Side-chain changes in a nanobody designed against ribosomal protein L7/L12

The target was 50S ribosomal protein L7/L12 from Bacillota, with the sequence: MKTGLEGALSMLGLARRGGRVVSGDRAVLAACKSGQAQVILLARDASENTRRRFREAAARAGVAVQEVGDKVRFGEALGQSPRAVVAVTHRGFAKAVVERLASQPAGRPGGGEESLESD

The starting nanobody, numbered sequentially along its chain, was: QVQLVESGGGLVQAGDSLRLSCAASGRTFSDVGMGWFRQALGKEREFVAVIFRRDFIIYYTDSVKGRFTISRDNAKNTVYLQMNSLKPEDTAVYYCARARGLGIDEAYKPEYYEYWGQGTQVTVSS

In silico complex, binder last:
């Protein structure tokens, strides 16, 4: 089982195939408003306006934000173009994603930056 | 305005258990996380544990893992810290804190918590 950022992105892809992920500004805001969002992932290269917007939306919804990865890696994990923001909408998948992020060898919570294997 | 009231502190012997409670007063209010911090005499306030409103997200500082358990009851607006196998180095004032908005990577930093209790003393004798 992969861990760290790579493991979390792999789990995100699995969650998306199960219909338990939404991505992009409109869908994530809707998931916050409806109570479906269980955790929000926010790309580290998202604009400051985007970061502020989604941190506020998450706060109103009682949902945690994890700033991690980047827009390109989120898009690749979901089979989509780059995405600044992603919500996991199922508690089980959300837990699995967060747990993999917490297993980063560099630190806690959220750990350090993940090195990709070039292979 | 939210007020946090800690209870359950006291003087115990090494190996004993204590259960801290932190009741939040006020109307329903969206929070993202509630945590416990502690401050030993002459030291900086340090992170102990956090539980998010989505309560599958829980973190502990390394020195308390396996001994302390944080939990919450959203209906009562209360968070608990069960402290087992207490050691003299756990001696500190324990503070409850609440964050309206909180990133997971911010949870161990006191500056991201807006509301704080007055603290409850825990003293563990050897």
């Amino acid at each position: 089982m992969k861990t760290g950022l790579e493991g979390a992105l792999s789990m995100l892809g699995l969650a998306r195939r199960g219909g338990r992920v939404v991505s992009g500004d409109r869908a994530v805001l809707a998931a916050c408003k409806s109570g479906q969002a269980q955790v929000i992932l926010l790309a580290r290269d998202a604009s400051e306006n985007t970061r502020r917007r989604f941190r506020e939306a998450a706060a109103r919804a009682g949902v945690a934000v994890q700033e991690v990865g980047d827009k390109v890696r989120f898009g690749e994990a979901l089979g989509q173009s780059p995405r600044a923001v992603v919500a996991v909408t199922h508690r089980g998948f959300a837990k699995a994603v967060v747990e993999r992020l917490a297993s980063q060898p560099a630190g806690r919570p959220g750990g350090g930056e993940e090195s990709l294997e070039s292979d | 305005q939210v007020q946090l009231v800690e209870s359950g502190g006291g003087l115990v012997q090494a190996g004993d258990s204590l259960r801290l409670s932190c009741a939040a007063s006020g109307r329903t209010f969206s929070d993202v996380g509630m945590g416990w911090f502690r401050q030993a005499l002459g030291k900086e306030r340090e992170f102990v544990a956090v539980i998010f409103r989505r309560d599958f997200i829980i973190y502990y500082t390394d020195s308390v893992k396996g001994r302390f358990t944080i939990s919450r009851d959203n209906a009562k607006n209360t968070v608990y810290l069960q402290m087992n196998s207490l050691k003299p180095e756990d001696t500190a004032v324990y503070y409850c804190a609440r964050a309206r908005g909180l990133g997971i990577d911010e949870a161990y930093k006191p500056e991201y918590y807006e509301y704080w209790g007055q603290g409850t003393q825990v003293t563990v004798s050897s």

No measurements entered this work; every structure and every effect on binding was predicted.

In the first round, incorporating Asp105Ile was predicted to reduce affinity sharply. Asp105, in the binder's CDR3 loop, had only grazed target Gln66 and Glu67, yet with isoleucine the binder could not be placed reliably. Such light contacts did not explain the loss, although a branched, nonpolar side chain may have disturbed the loop.

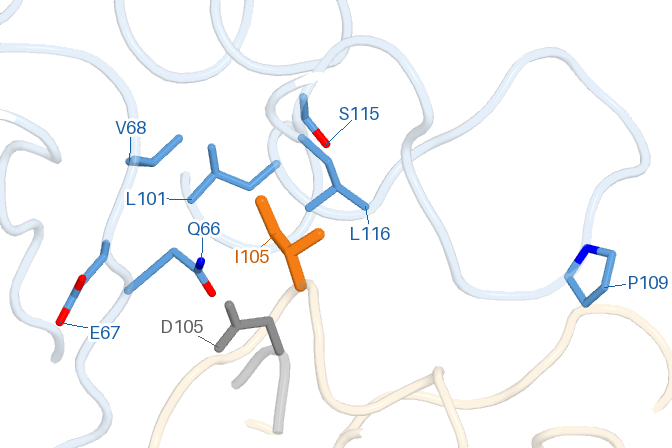
Asp105Ile near target Gln66 and Glu67, with the old side chain in gray, the new one in orange and target residues in blue. Throughout, dashed lines are the polar contacts of just the one model drawn; the text goes by what most predictions agree on, which may be fewer bonds.

For Asp105Ser with Glu106Asp, in round two, the binding outlook was strongly negative. No dependable complex emerged. Binder Glu106 had formed a salt bridge with Arg55 on a target helix, which the shorter aspartate might have struggled to reach, but the loss of Asp105 could equally have been responsible.

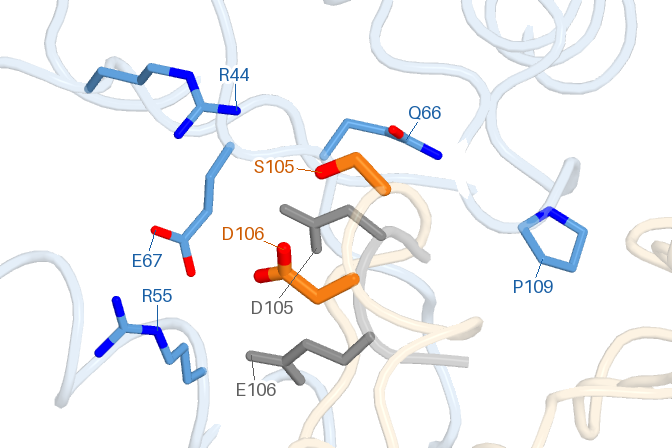
Asp105Ser and Glu106Asp, with target Arg55, Gln66 and Glu67.

Once the binder acquired Leu102Ala and Lys109Arg in round three, the complex was expected to be more stable. In CDR3, Leu102 had made only marginal contact, whereas alanine settled against target Ala58, Ala59 and Val65 and formed a backbone hydrogen bond with Val65. The smaller side chain probably let the loop approach the target strand, though it was not tested alone; binder residue 109 had no stable contact in either form. Binder Asp105 gained a salt bridge to target Arg55, while binder Tyr59 and Ile104 lost their packing against target Ala102 and Val98, respectively. Both changes entered the parent sequence, the best design so far and the basis for further changes.

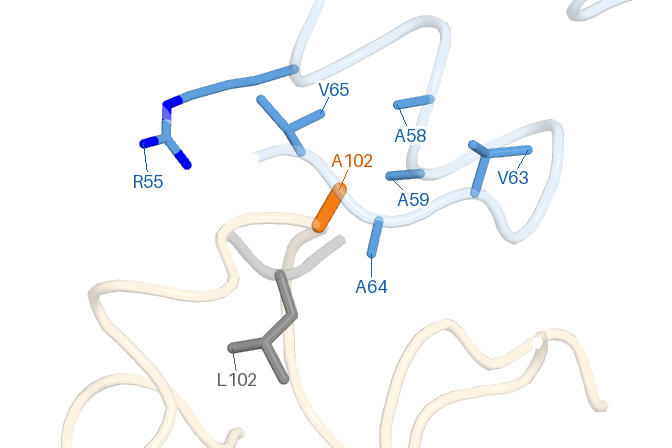
Leu102Ala, with target Ala58, Ala59 and Val65.

In round four, the model indicated that Ser30Gly with Phe52His greatly weakened the interface. Ser30 in CDR1 had merely brushed target Ala59 and Arg60, while Phe52 in CDR2 had rested on target Ala64. The variant had no trustworthy binding mode, perhaps because polar histidine suited that methyl group poorly or because glycine loosened CDR1.

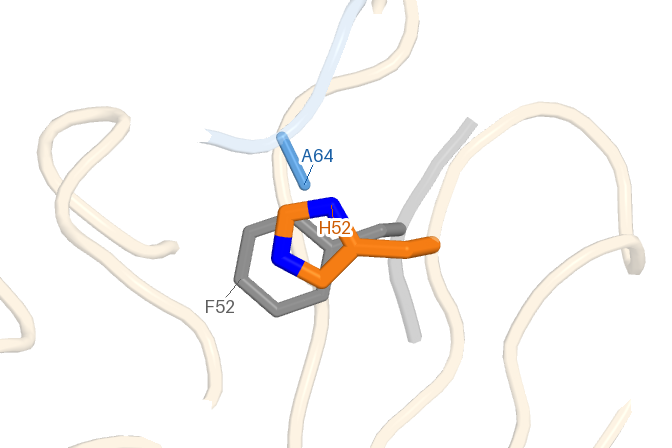
Phe52His beside target Ala64.

Taken together, Ile57Met and Asp105Thr appeared in the fifth round's prediction to disfavor binding strongly. Binder Ile57 had lain against target Val98, and binder Asp105 had paired with target Arg55. Threonine removed the charge and methionine replaced a compact branched group with a flexible one, and either could have accounted for the lack of a well-defined complex.

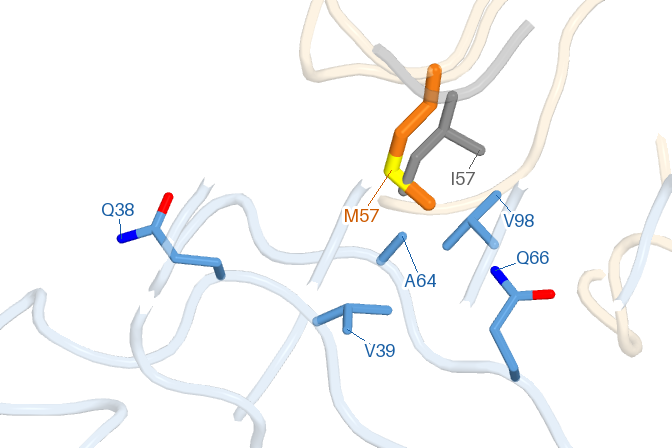
Ile57Met, with target Val39, Ala64 and Val98.

Incorporating Arg54Asn and Asp105Gly in round six was predicted to lower affinity severely, leaving the binder's position uncertain. Arg54 in CDR2 had hydrogen-bonded to the backbone of target Ala37 and leaned on Gln38. Asparagine may have been too short to do the same, although this pair also removed Asp105.

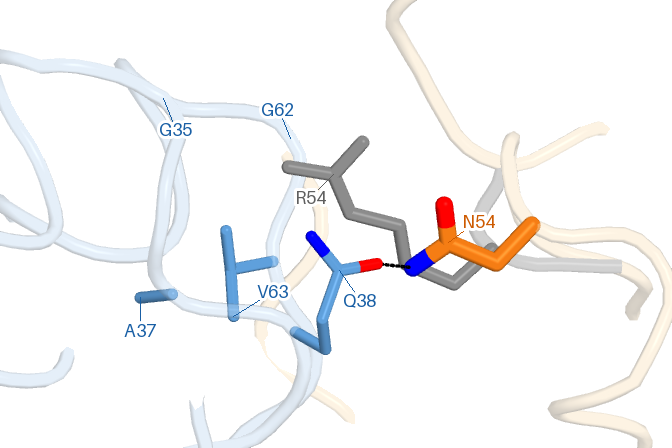
Arg54Asn, with target Ala37 and Gln38.

The computed outlook for Phe56Tyr with Gly101Met, in round seven, was very unfavorable. Binder Phe56 had nestled among target Gln38, Arg91, Ala94 and Lys95, where an added hydroxyl might have been hard to accommodate. Binder Gly101 had no lasting contact, but methionine could have altered the shape of CDR3. No credible complex was obtained to distinguish these explanations.

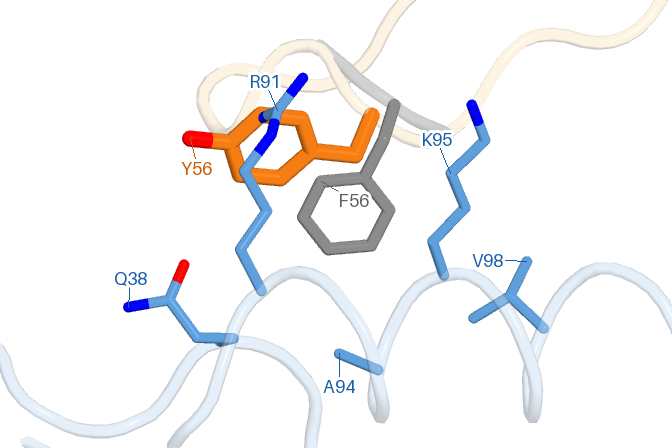
Phe56Tyr laid onto the parent's pose, with target Gln38, Arg91, Ala94 and Lys95.

With Gly101Ile and Tyr108Trp in round eight, the complex was expected to be less stable. Binder Ile101 found no steady partner, and the larger ring at 108 moved from target Pro109 to Pro105 and Ala106. The binder shifted, its Tyr59 meeting target Ser103 and its Asp105 trading the salt bridge with target Arg55 for a hydrogen bond to Gln66. Added bulk at either position may have forced this rearrangement.

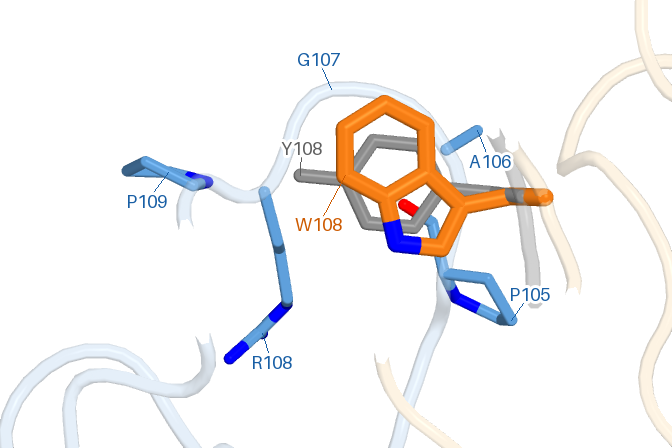
Tyr108Trp, with target Pro105, Ala106 and Pro109.

According to the model, Tyr59Ile with Gly101Ser weakened the interface in round nine. Binder Tyr59 had skimmed target Gln66, Val98 and Ala102, and isoleucine kept none of these contacts, while Ser101 scarcely reached target Arg55. As the binder moved, its Ile104 regained target Val98 but its Ala102 lost target Ala59. Every replacement of Gly101 had accompanied a setback, suggesting a need for glycine's flexibility, though none was tested alone.

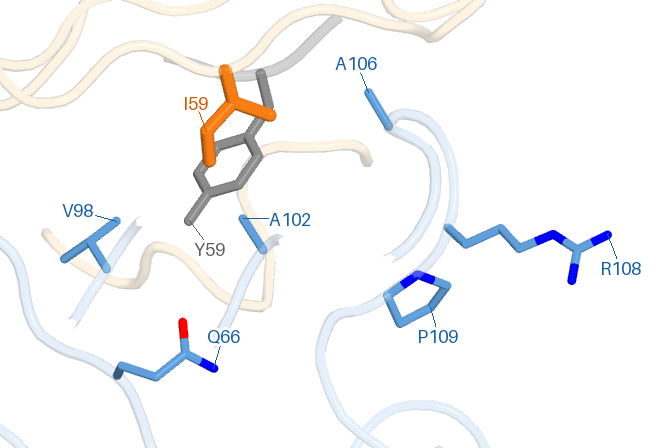
Tyr59Ile, with target Gln66, Val98 and Ala102.

Taken on its own, Tyr108Phe appeared to favor predicted binding in round ten. Either ring lay against target Pro109, so the contacts did not reveal why removing the hydroxyl helped. Phe108 joined the parent sequence.

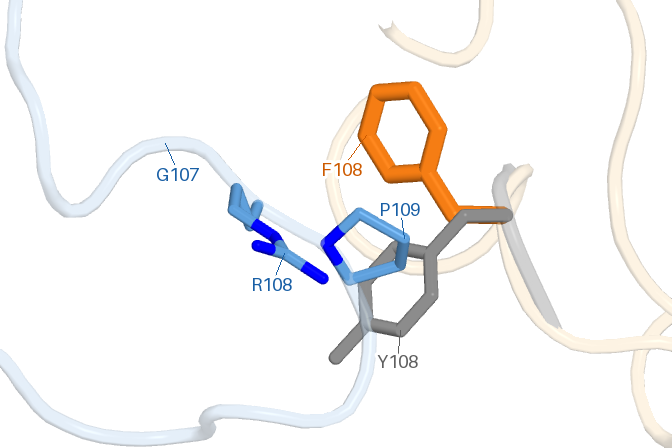
Tyr108Phe, with target Gly107, Arg108 and Pro109.

In round eleven, incorporating Val32Gly and Gly103Leu left predicted affinity about the same. Glycine gave up the packing of binder Val32 against target Ala59 and Gly62, while Leu103 added packing against target Val65 and Glu67. The binder shifted, its Asp105 and Glu106 lost their salt bridges to target Arg55, and Asp105 hydrogen-bonded to target Gln66. Gains and losses plausibly cancelled, and the pair was not retained.

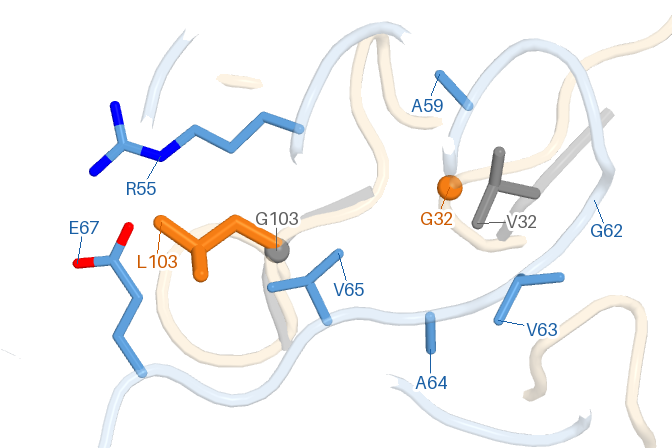
Gly103Leu and Val32Gly, with target Ala59, Gly62, Val65 and Glu67.

For Val32His with Gly103Gln, in round twelve, the binding outlook was computed to be negative. Histidine also forfeited the valine's packing, and glutamine lay against target Arg55. The salt bridges to that arginine again disappeared, while binder Asp105 hydrogen-bonded to target Gln66 and the Glu67 backbone. Polar glutamine may have compensated less well than leucine because it did not cover target Val65.

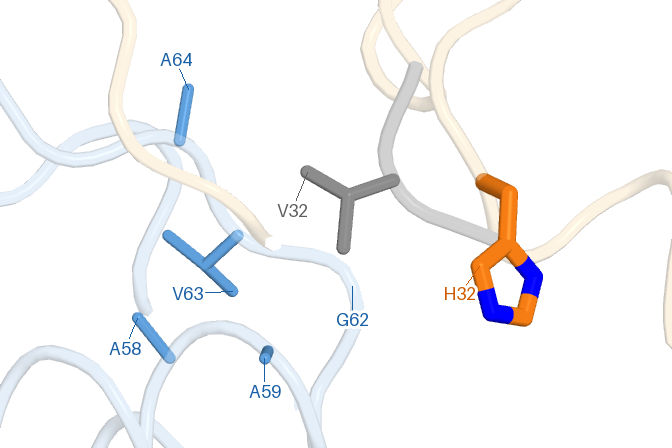
Val32His, with target Ala59 and Gly62.

When the binder acquired Arg53His in round thirteen, the modelled complex became far less stable. Arg53 in CDR2 had rested against Gly62 in a target loop, and histidine yielded no reliable placement. A short, rigid ring may have been unable to substitute for the long charged chain, although this modest contact hardly explained so large an effect.

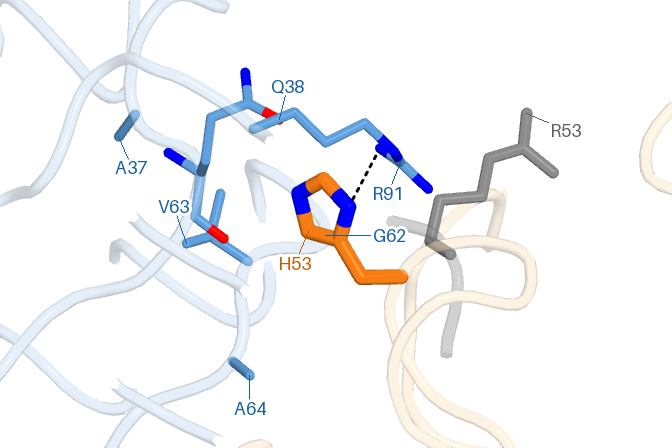
Arg53His, with target Gln38, Gly62 and Val63.

In round fourteen, the model indicated that Phe56Ile severely weakened the interface. No convincing arrangement remained. The flat phenyl ring had probably fitted against target Ala94 and the aliphatic portions of Gln38, Arg91 and Lys95 in a way that isoleucine could not, implying that shape mattered as well as hydrophobicity.

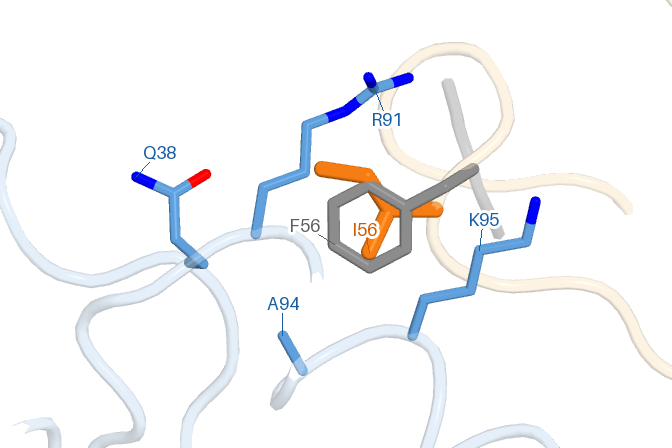
Phe56Ile, with target Gln38, Arg91, Ala94 and Lys95.

Taken as a pair, Gly33Ala and Gly103Leu appeared to favor modelled binding in round fifteen. Binder Leu103 packed against target Arg55, Val65 and Glu67, a surface that glycine had hardly touched, while residue 33 made no stable contact before or after. Binder Asp105 turned to target Gln66, and the salt bridges to Arg55 were lost. The contrast with round eleven could have reflected the retention of Val32, an indirect effect of Ala33, or both. The pair was carried into the parent sequence.

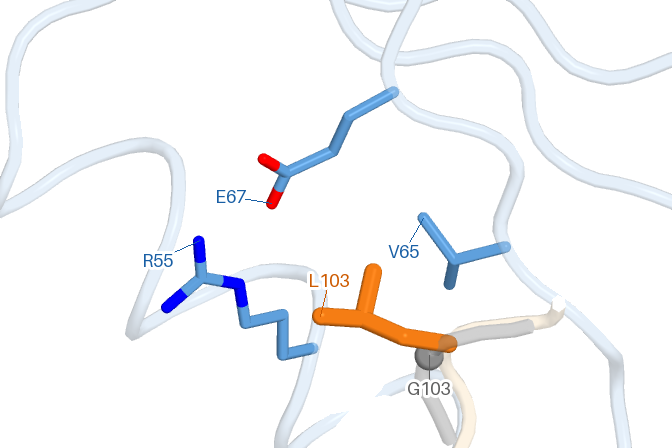
Gly103Leu, with target Arg55, Val65 and Glu67.

Incorporating the reversal Phe108Tyr in round sixteen was predicted to leave affinity essentially unaltered. The binder shifted, and the ring moved from target Pro105, where it now lay, to target Arg108 and Pro109. The earlier advantage of phenylalanine therefore seemed to depend on context. The parent sequence kept Phe108.

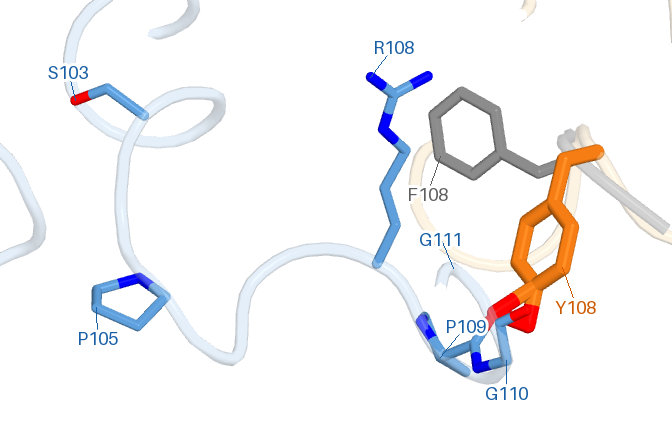
Phe108Tyr, with target Pro105, Arg108 and Pro109.

In round seventeen, the predicted outlook for Arg54Gln with Ala102Leu was unfavorable. Binder Gln54 still lay against target Gln38, but exchanged hydrogen bonds with Ala37 and Gln38 for bonds to the backbone of Gly62 and Ala64. Binder Leu102 lost the alanine's close packing and its backbone bond to target Val65, consistent with a preference for a small residue. The binder also shifted, its Phe56 leaving target Gln38 and its Glu106 regaining the salt bridge to target Arg55. Neither change was kept.

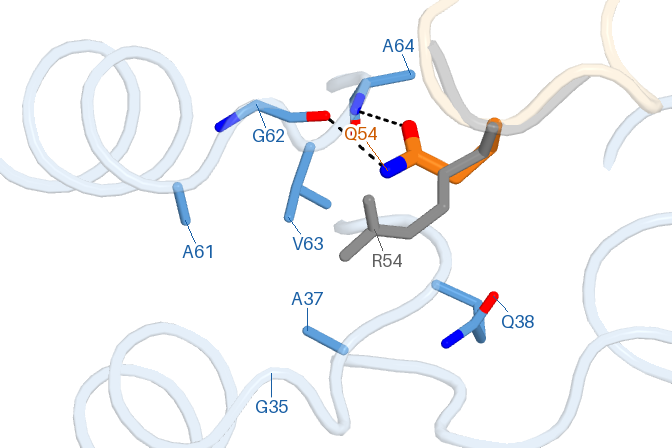
Arg54Gln, with target Ala37, Gln38, Gly62 and Ala64.

The best design overall combined Gly33Ala, Leu102Ala, Gly103Leu, Tyr108Phe and Lys109Arg. It had a confidently modelled interface and was predicted to bind far better than the starting nanobody.

Its sequence was: QVQLVESGGGLVQAGDSLRLSCAASGRTFSDVAMGWFRQALGKEREFVAVIFRRDFIIYYTDSVKGRFTISRDNAKNTVYLQMNSLKPEDTAVYYCARARGALIDEAFRPEYYEYWGQGTQVTVSS

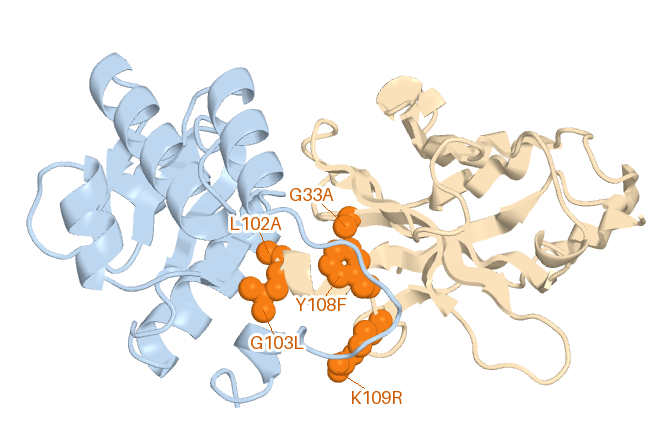
The final complex, with the target in pale blue, the binder in pale orange and side chains differing from the start as orange spheres.

Overall, the predictions favored a CDR3 lying close along the target strand from Val65 to Glu67. This meant a small alanine at binder position 102, a nonpolar leucine at 103, backbone hydrogen bonds from Ala102 and Ile104 to target Val65, and aspartate at 105. Phenylalanine served at least as well as tyrosine at 108, and salt bridges to target Arg55 were dispensable. The rest of the interface rested on nonpolar or aromatic binder residues: Val32 against target Ala59 and Gly62, Phe52 against Ala64, Phe56 and Ile57 along the helix from Arg91 to Val98, and Tyr59 against target Ala102. Binder Arg54 added hydrogen bonds to target Ala37 and Gln38, and binder Asp55 a salt bridge to target Arg91.

The predictions argued most directly against isoleucine at binder positions 56 and 105 and histidine at 53. With less certainty, because the changes came in pairs, they also discouraged replacing Gly101, enlarging Ala102, shortening Arg54 or giving up the nonpolar packing of Val32 and Phe52.